# Nanobody substitutions against an EthD domain-containing protein

The target is an EthD domain-containing protein from the Leotiomycetes fungi. The binding site spans helices, strands and a loop, combining hydrophobic side chains with charged and polar groups.

Target sequence: MTFILTLLYPKGSKDFDLDYYLNTHMPMVTRAWQNPSDGLRKWQVVKLDPSTGYVTKCILTWDNQESVGKAFGGEDGKKILDDIPNFSETQPERHAGEVVGES

Starting nanobody (VHH): EVQLVESGGGLVQPGGSLRLSCAASGFLFALYEYSWVRQAPGKGLEWIGRIYVSGNTDYNPSLKSLVTISRDNSKNTLYLQMNSLRAEDTATYYCARLNPLGLNAPPGNLNALDYWGQGTTVTVSS

Predicted complex (target, then binder):
Amino acid sequence: MTFILTLLYPKGSKDFDLDYYLNTHMPMVTRAWQNPSDGLRKWQVVKLDPSTGYVTKCILTWDNQESVGKAFGGEDGKKILDDIPNFSETQPERHAGEVVGES
Amino acid sequence: EVQLVESGGGLVQPGGSLRLSCAASGFLFALYEYSWVRQAPGKGLEWIGRIYVSGNTDYNPSLKSLVTISRDNSKNTLYLQMNSLRAEDTATYYCARLNPLGLNAPPGNLNALDYWGQGTTVTVSS
């Protein structure tokens, strides 16, 4: 069952570094997990209206829930999560769930 | 539903060691941070420490030499290792899941813990 992980980065006192995120951080994610054995299918980064209280959203589409757990529990998960301070003052909210409907 | 269930409590002699477990179900364990918290009889809640998704830890400075927190994502289980136990370590020990927004607040802030286990009781007595 397709599994979605959504990351929402709250607005902080410093600007979110979108260039680093897209050009350094997300390529790390691609190299680590975007393959058939690790199960990340795609990611999408959305620039948000800051009046919502959030500046950036990342949508990660996975093969299944198990793939997400293995990815974040592995050595690459630690490396990717430890990189967050390089682009965001704030830690993201994490929202996850199975796709239960689509057109 | 989100569930956290502590186990491994019991009677232990002064100077002894004990490992508590916290079994998680109903959510994706690997994506959350967790804290251990204790409450001695007649006392308030005391934060012990926090473990991050990365496996990094922060501890209450007064307890740092006594405790080690670890996690095993393959077993959906959080652990608290306690050593050199004393009578004042007699308490009910709770594991609790961190609301992700709590990462933007101090580590010892108990208000950021959204789901708690029922607790397991540790008695340190000769």

Numbering is sequential along each chain and follows no antibody scheme. At the start, the binder's CDR1 loop meets target Phe3, Leu5, Val68, Phe72 and Arg94. CDR2 lies against target Lys78 and Leu81, and CDR3 against target Thr90, Gln91 and Glu93. All structures and effects on binding are computed predictions, not measurements.

1. What does E33D in CDR1 do to the starting design? Predicted affinity increases, making this the best design so far. Binder Asp33 keeps the salt bridge that Glu33 makes with target Arg94, while binder Leu103 loses its packing against target Gln91. The shorter acid may hold the same charge pair with less flexibility.

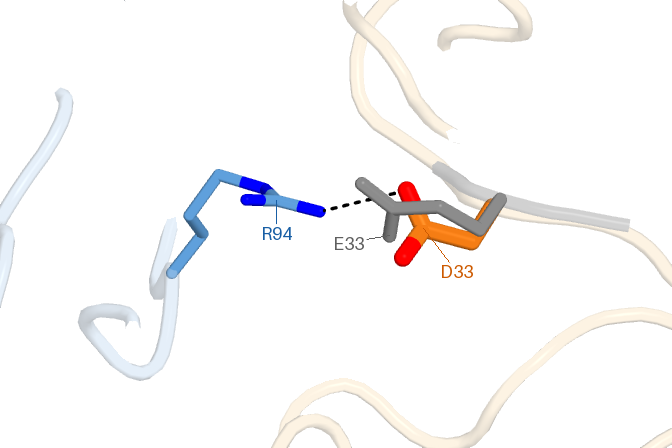
E33D beside target Arg94, with the old side chain in gray, the new one in orange and the target residue in blue. Here and below, any dashes link polar atoms that lie close in one sampled model; a bond that most other predictions lack is treated as absent in the text.

2. With Asp33 in place, how does D58A in CDR2 fare? The modelled interaction is essentially unchanged, and the substitution is not kept. Neither Asp nor Ala at this binder position touches the target consistently, which probably explains the indifference. Elsewhere, binder Leu28 loses contact with target Phe3 at no evident cost.

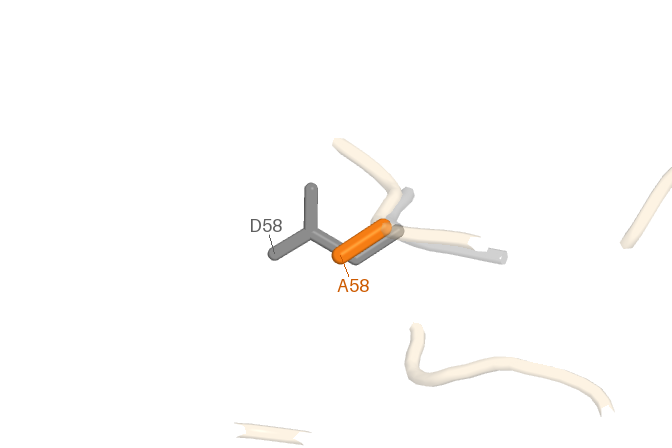
D58A, with no target residue near enough to be drawn.

3. What follows from L28Q/L31I/D33P in CDR1? This design is expected to be a much weaker binder. Beforehand, binder Leu28 and Leu31 cover target Phe3, Leu5, Val68 and Phe72, and binder Asp33 pairs with target Arg94. Afterwards, the nanobody cannot be placed reliably. Losing hydrophobic surface and the acid could both matter, but their effects cannot be separated.

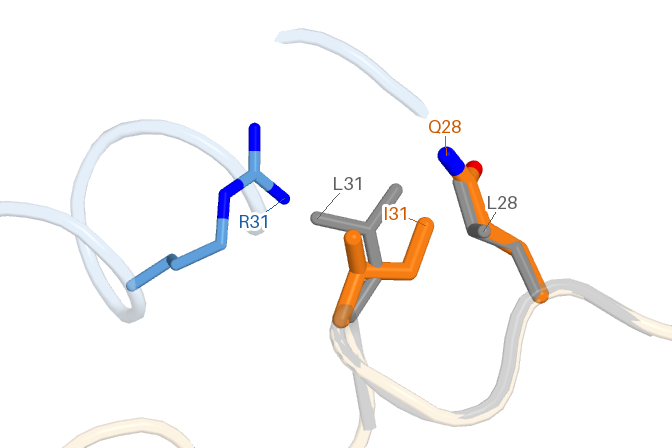
L28Q/L31I near target Arg31, with the old binder overlaid on the new pose.

4. How does N104Y in CDR3 compare with the best design so far? It is far inferior by the score. Binder Asn104 rests against target Thr90 and Gln91 and hydrogen-bonds to the Gln91 backbone, whereas the Tyr version has no dependable binding position. A large ring probably cannot reproduce the compact amide's fit to this loop.

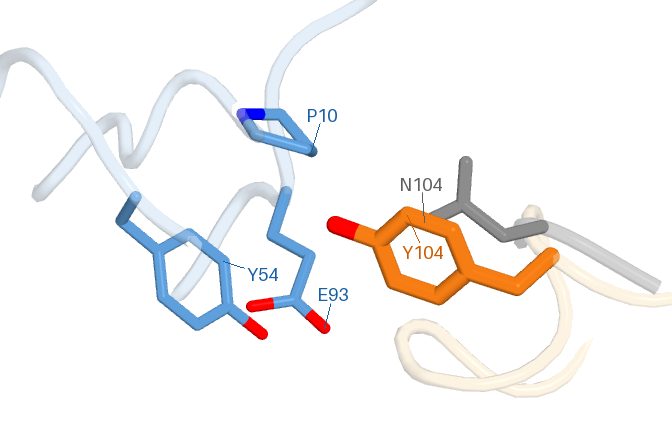
N104Y with target Pro10, Tyr54 and Glu93, the old binder superimposed on the new pose.

5. What is the effect of L28E? The modelled interaction gets weaker. Binder Leu28 lies against target Phe3, Gln65 and Val68, but Glu28 retains only Gln65. A carboxylate is costly to bury among nonpolar groups, which likely explains why the two hydrophobic partners are lost.

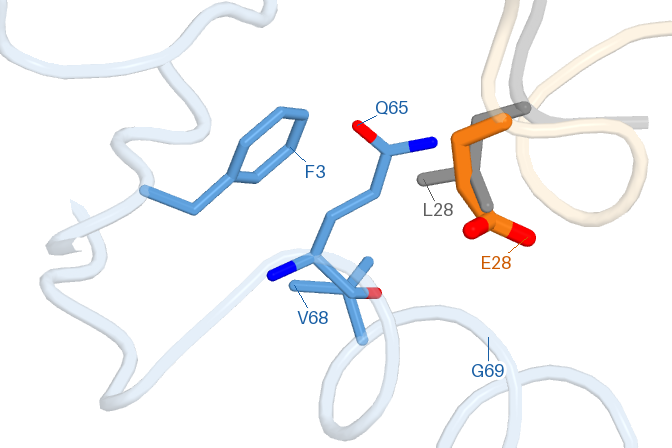
L28E among target Phe3, Gln65, Val68 and Gly69.

6. What happens with S54Y in CDR2? Predicted affinity decreases sharply. Binder Ser54 touches target Leu81, and Tyr54 keeps that contact while also reaching target Lys78. These contacts do not explain the drop, although the ring may be awkward to accommodate beside the helix.

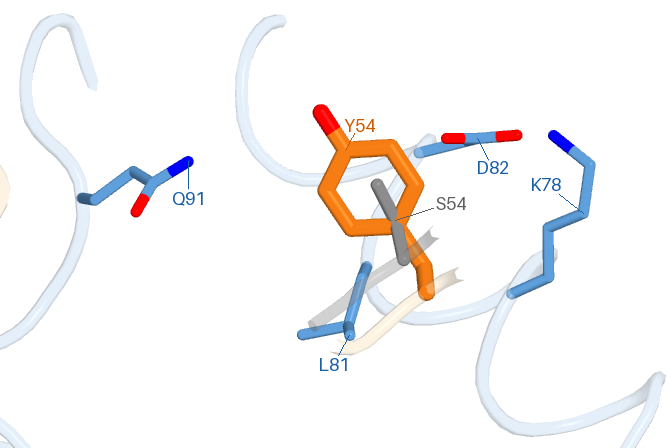
S54Y with target Lys78, Leu81, Asp82 and Gln91.

7. How does the interface respond to N104T? The modelled interaction gets much weaker. With Thr replacing binder Asn104 and its hydrogen bond to the target Gln91 backbone, no trustworthy arrangement of the complex emerges. Thr is also small and polar, so the reach and geometry of the amide may be what matters.

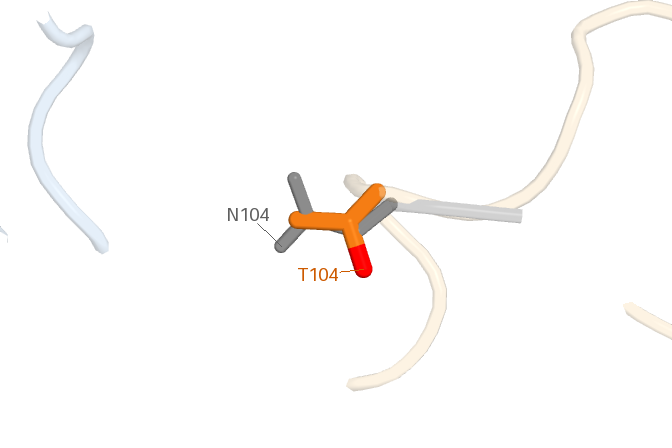
N104T, with the old binder overlaid on the new pose and no target residue close enough to show.

8. Where does L31G/S54A/N56S leave the design? It is far inferior by the score. Gly removes the binder Leu31 side chain that sits against target Leu5, Val68 and Phe72, and Ser replaces binder Asn56, which hydrogen-bonds to target Lys78 and Asp82. Binder position 54 also loses its hydroxyl. The resulting placement is uncertain, and the missing Leu is a plausible but unisolated cause.

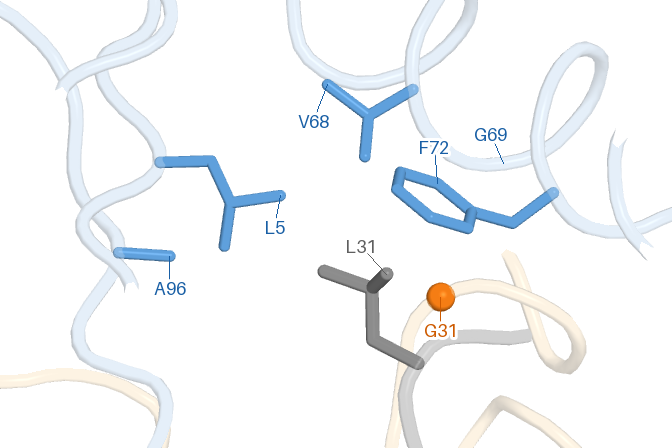
L31G with target Leu5, Val68, Gly69, Phe72 and Ala96.

9. What comes of N56T/L101R/N104G? Predicted affinity decreases. None of the new residues holds a steady contact, so the binder gives up Asn56's hydrogen bonds, Leu101's packing against target Glu93 and Asn104's hold on the target loop. Binder Leu31 and Asp33 also lose their bonds to target Arg94, and binder Ser54 leaves target Leu81, suggesting a general loosening.

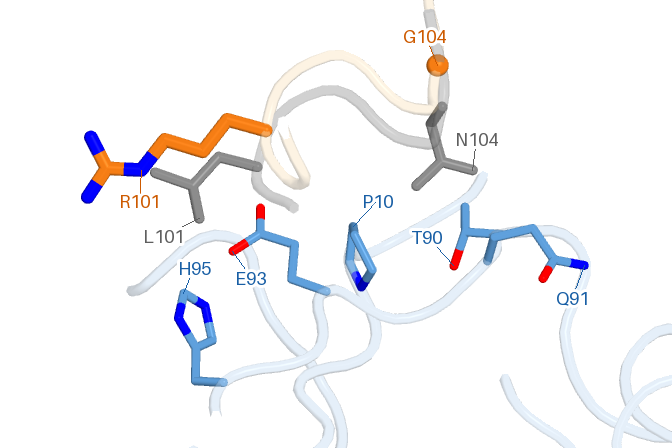
L101R/N104G with target Pro10, Thr90, Gln91, Glu93 and His95.

10. How does N104S fare on its own? The design is expected to be a far weaker binder. Unlike Asn, binder Ser104 makes no lasting target contact. The backbone hydrogen bond from binder Leu31 and the salt bridge from binder Asp33, both to target Arg94, disappear too. Asn104 may therefore help position the nanobody as a whole.

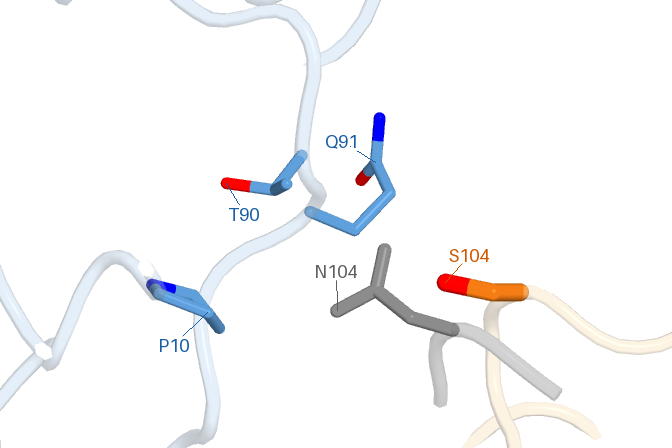
N104S near target Pro10, Thr90 and Gln91.

11. What does D33Y/S54F/P100N do? The modelled interaction gets weaker. Binder Tyr33 trades the salt bridge with target Arg94 for a hydrogen bond to target Gln91, and binder Phe54 meets target Lys78 instead of Leu81. Binder Asn100 gains packing against target Glu93 and Arg94 and bonds to the latter's backbone. These gains apparently do not offset the other changes.

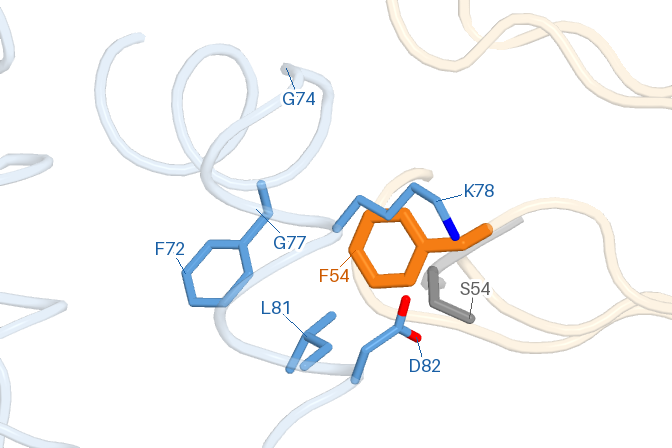
S54F with target Phe72, Lys78, Leu81 and Asp82.

12. How does L28Y compare with the best design so far? It is inferior by the score. Binder Tyr28 retains target Phe3 and Gln65 and reaches target Ala96 and Gly97, but gives up Leu's contact with target Val68. Glu loses that contact too, suggesting that an aliphatic side chain fits this patch better.

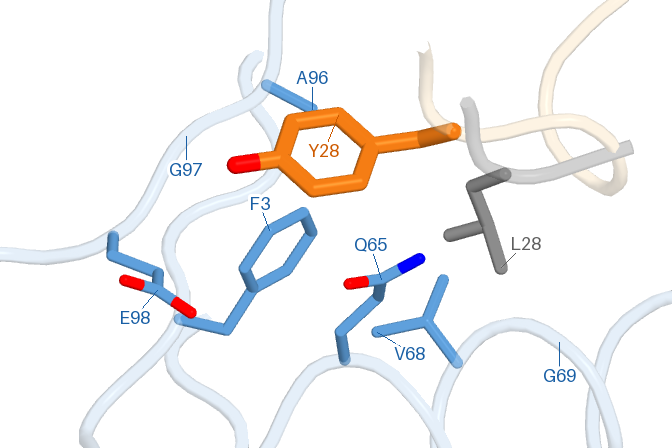
L28Y among target Phe3, Gln65, Val68, Ala96 and Gly97.

13. What is the effect of P100I in CDR3? Predicted affinity increases greatly, and E33D/P100I becomes the best design so far. Binder Pro100 only grazes target Glu93 and Arg94, whereas Ile100 packs against target His95. The branched hydrophobic side chain probably fills space along the strand, and removing proline's backbone constraint may also help the loop settle.

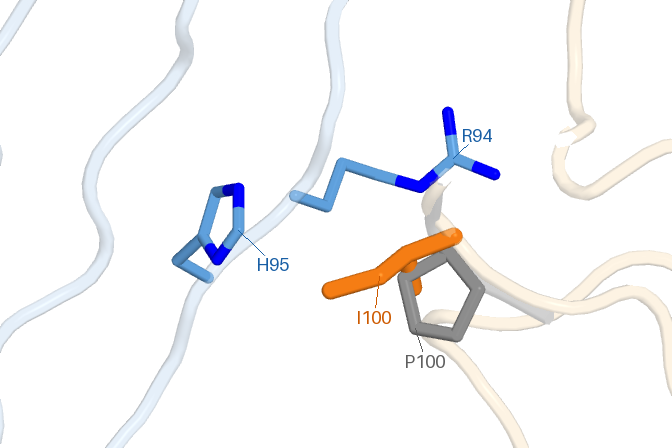
P100I beside target Arg94 and His95.

14. With Ile100 carried forward, what does L28I change? Predicted affinity stays about level, so the substitution is not adopted. Binder Leu28 now touches target Gln65 and Val68, while Ile28 touches target Phe3 and Gln65, seemingly an even exchange. Binder Ala30 gains target Phe72, and binder Ser54 swaps packing against target Leu81 for a backbone hydrogen bond to target Lys78.

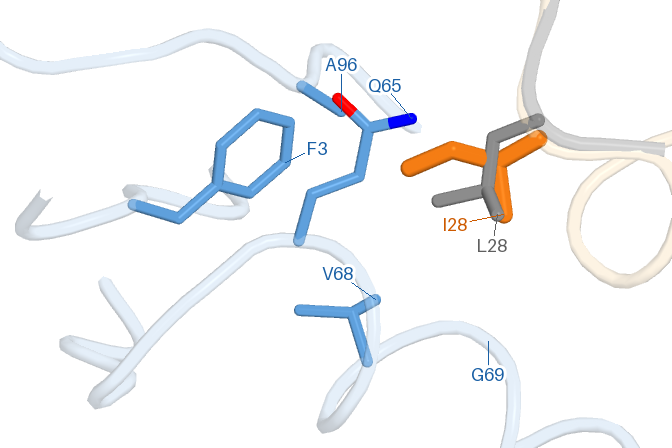
L28I with target Phe3, Gln65, Val68 and Ala96.

15. What follows from S54D/L101D/N104Q? The modelled interaction gets far weaker. Binder Asp54 bonds to target Gln91, binder Asp101 finds no stable partner, and binder Gln104 bonds to target Glu93 in place of the Gln91 backbone. Despite some new contacts elsewhere, binder Leu31 loses target Val68 and its hydrogen bond to target Arg94. The interface appears to shift, with no single substitution identifiable as the cause.

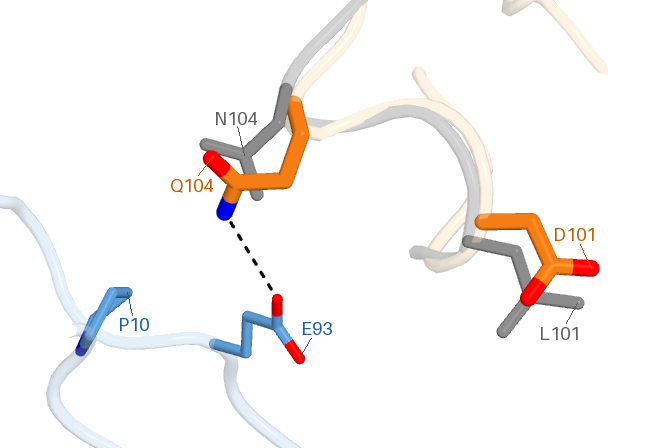
L101D/N104Q with target Pro10 and Glu93, the old binder overlaid on the new pose.

16. How does L28K/S54G/L103F fare? It is expected to be a much weaker binder. Lys puts a charge where binder Leu28 meets target Val68, Gly removes the side chain touching target Leu81, and Phe enlarges binder Leu103, which only brushes target Pro92, Glu93 and Arg94. The new complex is too uncertain to show which change matters.

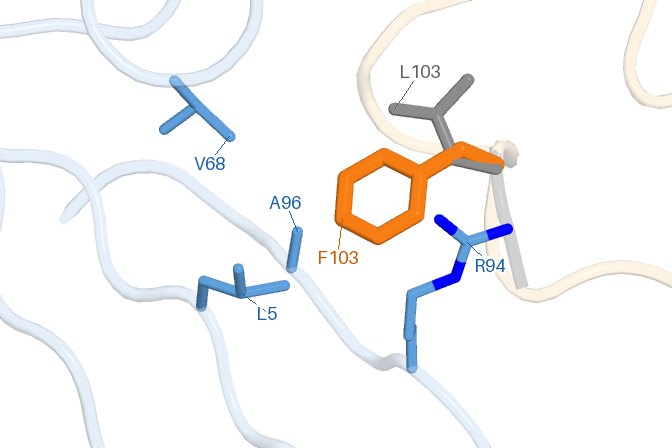
L103F with target Leu5, Val68, Arg94 and Ala96, the old binder superimposed on the new pose.

17. What happens with L28I/V53W/L103V? The design is superior by the score and becomes the best design so far. Binder Trp53 keeps Val53's contacts with target Leu81 and Arg94, adds target Phe72 and Pro92, and hydrogen-bonds to target Gln91. Binder Ile28 covers target Phe3, Gln65 and Val68, and binder Val103 meets Gln91. Target Lys78 now bonds to the backbone of binder Ser54 instead of to Asn56. The broad indole plausibly helps by bridging helix and loop, but it is not tested alone.

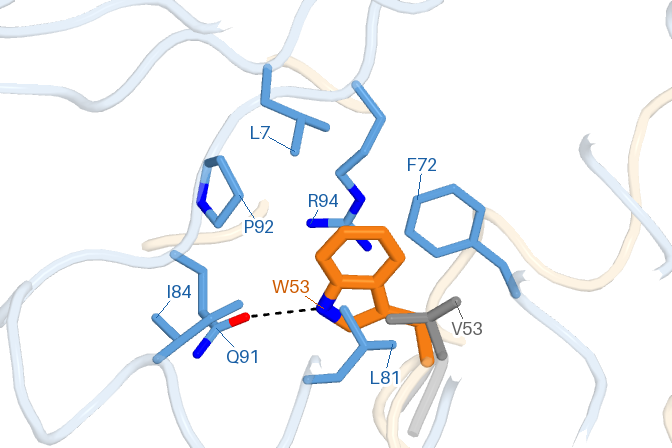
V53W among target Phe72, Leu81, Gln91, Pro92 and Arg94.

18. On that background, what does I28V/S54D/N56R do? Predicted affinity decreases. Binder Val28 keeps the same partners as Ile28. Binder Asp54, however, brings a negative charge close to target Asp82, while binder Arg56 loses Asn56's hydrogen bond to that residue and only skims target Gln91. Repulsion and the missing bond are both likely contributors.

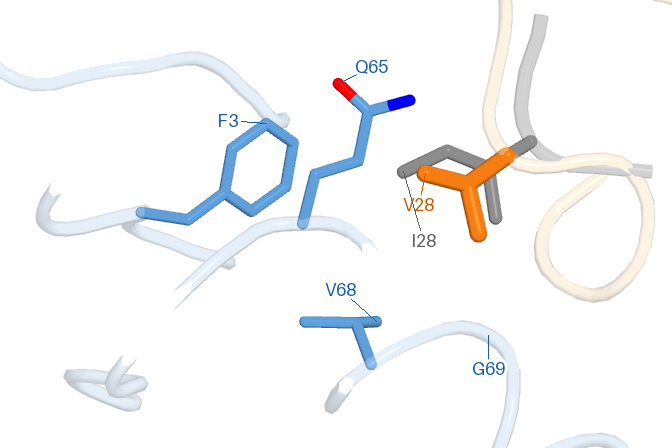
I28V with target Phe3, Gln65, Val68 and Gly69.

19. How does S54F fare by itself? The modelled interaction gets weaker. Binder Phe54 lies against target Gln91, giving up Ser54's backbone hydrogen bond to target Lys78 and its contact with target Leu81. Binder Asn104 also loses its packing against target Thr90 and Gln91. As with Tyr, a ring here seems hard to accommodate.

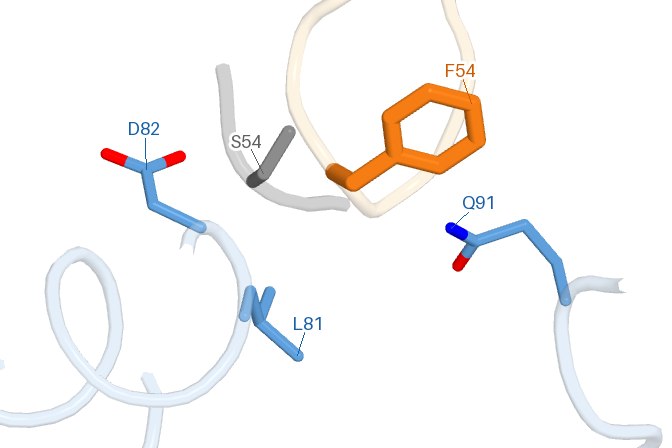
S54F near target Leu81, Asp82 and Gln91.

The overall best is design 17, which carries L28I/E33D/V53W/P100I/L103V. Its interface is confidently modelled, and it is expected to be a much stronger binder than the starting nanobody.

Final sequence: EVQLVESGGGLVQPGGSLRLSCAASGFIFALYDYSWVRQAPGKGLEWIGRIYWSGNTDYNPSLKSLVTISRDNSKNTLYLQMNSLRAEDTATYYCARLNILGVNAPPGNLNALDYWGQGTTVTVSS

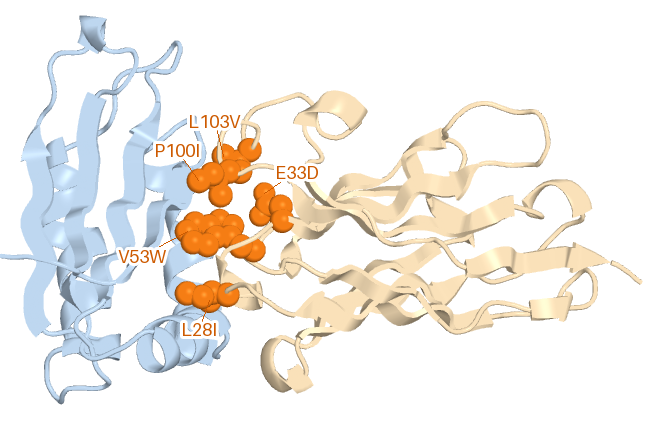
The whole final complex, with the target in pale blue, the binder in pale orange and the side chains that differ from the start as orange spheres.

Against this target, the predictions favor hydrophobic packing supported by a few well-placed polar bonds. In CDR1, they favor Leu or Ile at binder position 28 against target Phe3 and Val68, and Asp at position 33 opposite target Arg94. Binder Leu31 covers target Leu5, Val68 and Phe72 and looks worth keeping, though it is changed only in combinations. In CDR2, the favored set is a broad Trp53 spanning target Phe72, Leu81 and Pro92, a small Ser54, and Asn56 bonding to target Asp82. In CDR3, the clearest preferences are binder Ile100 against target His95 and binder Asn104 at the target Gln91 backbone, accompanied by binder Val103.

The predictions disfavor Glu or Tyr at binder position 28, aromatic rings at 54 and probably an acid there, close to target Asp82. They also disfavor every design that replaces binder Asn104, even with small polar Ser or Thr.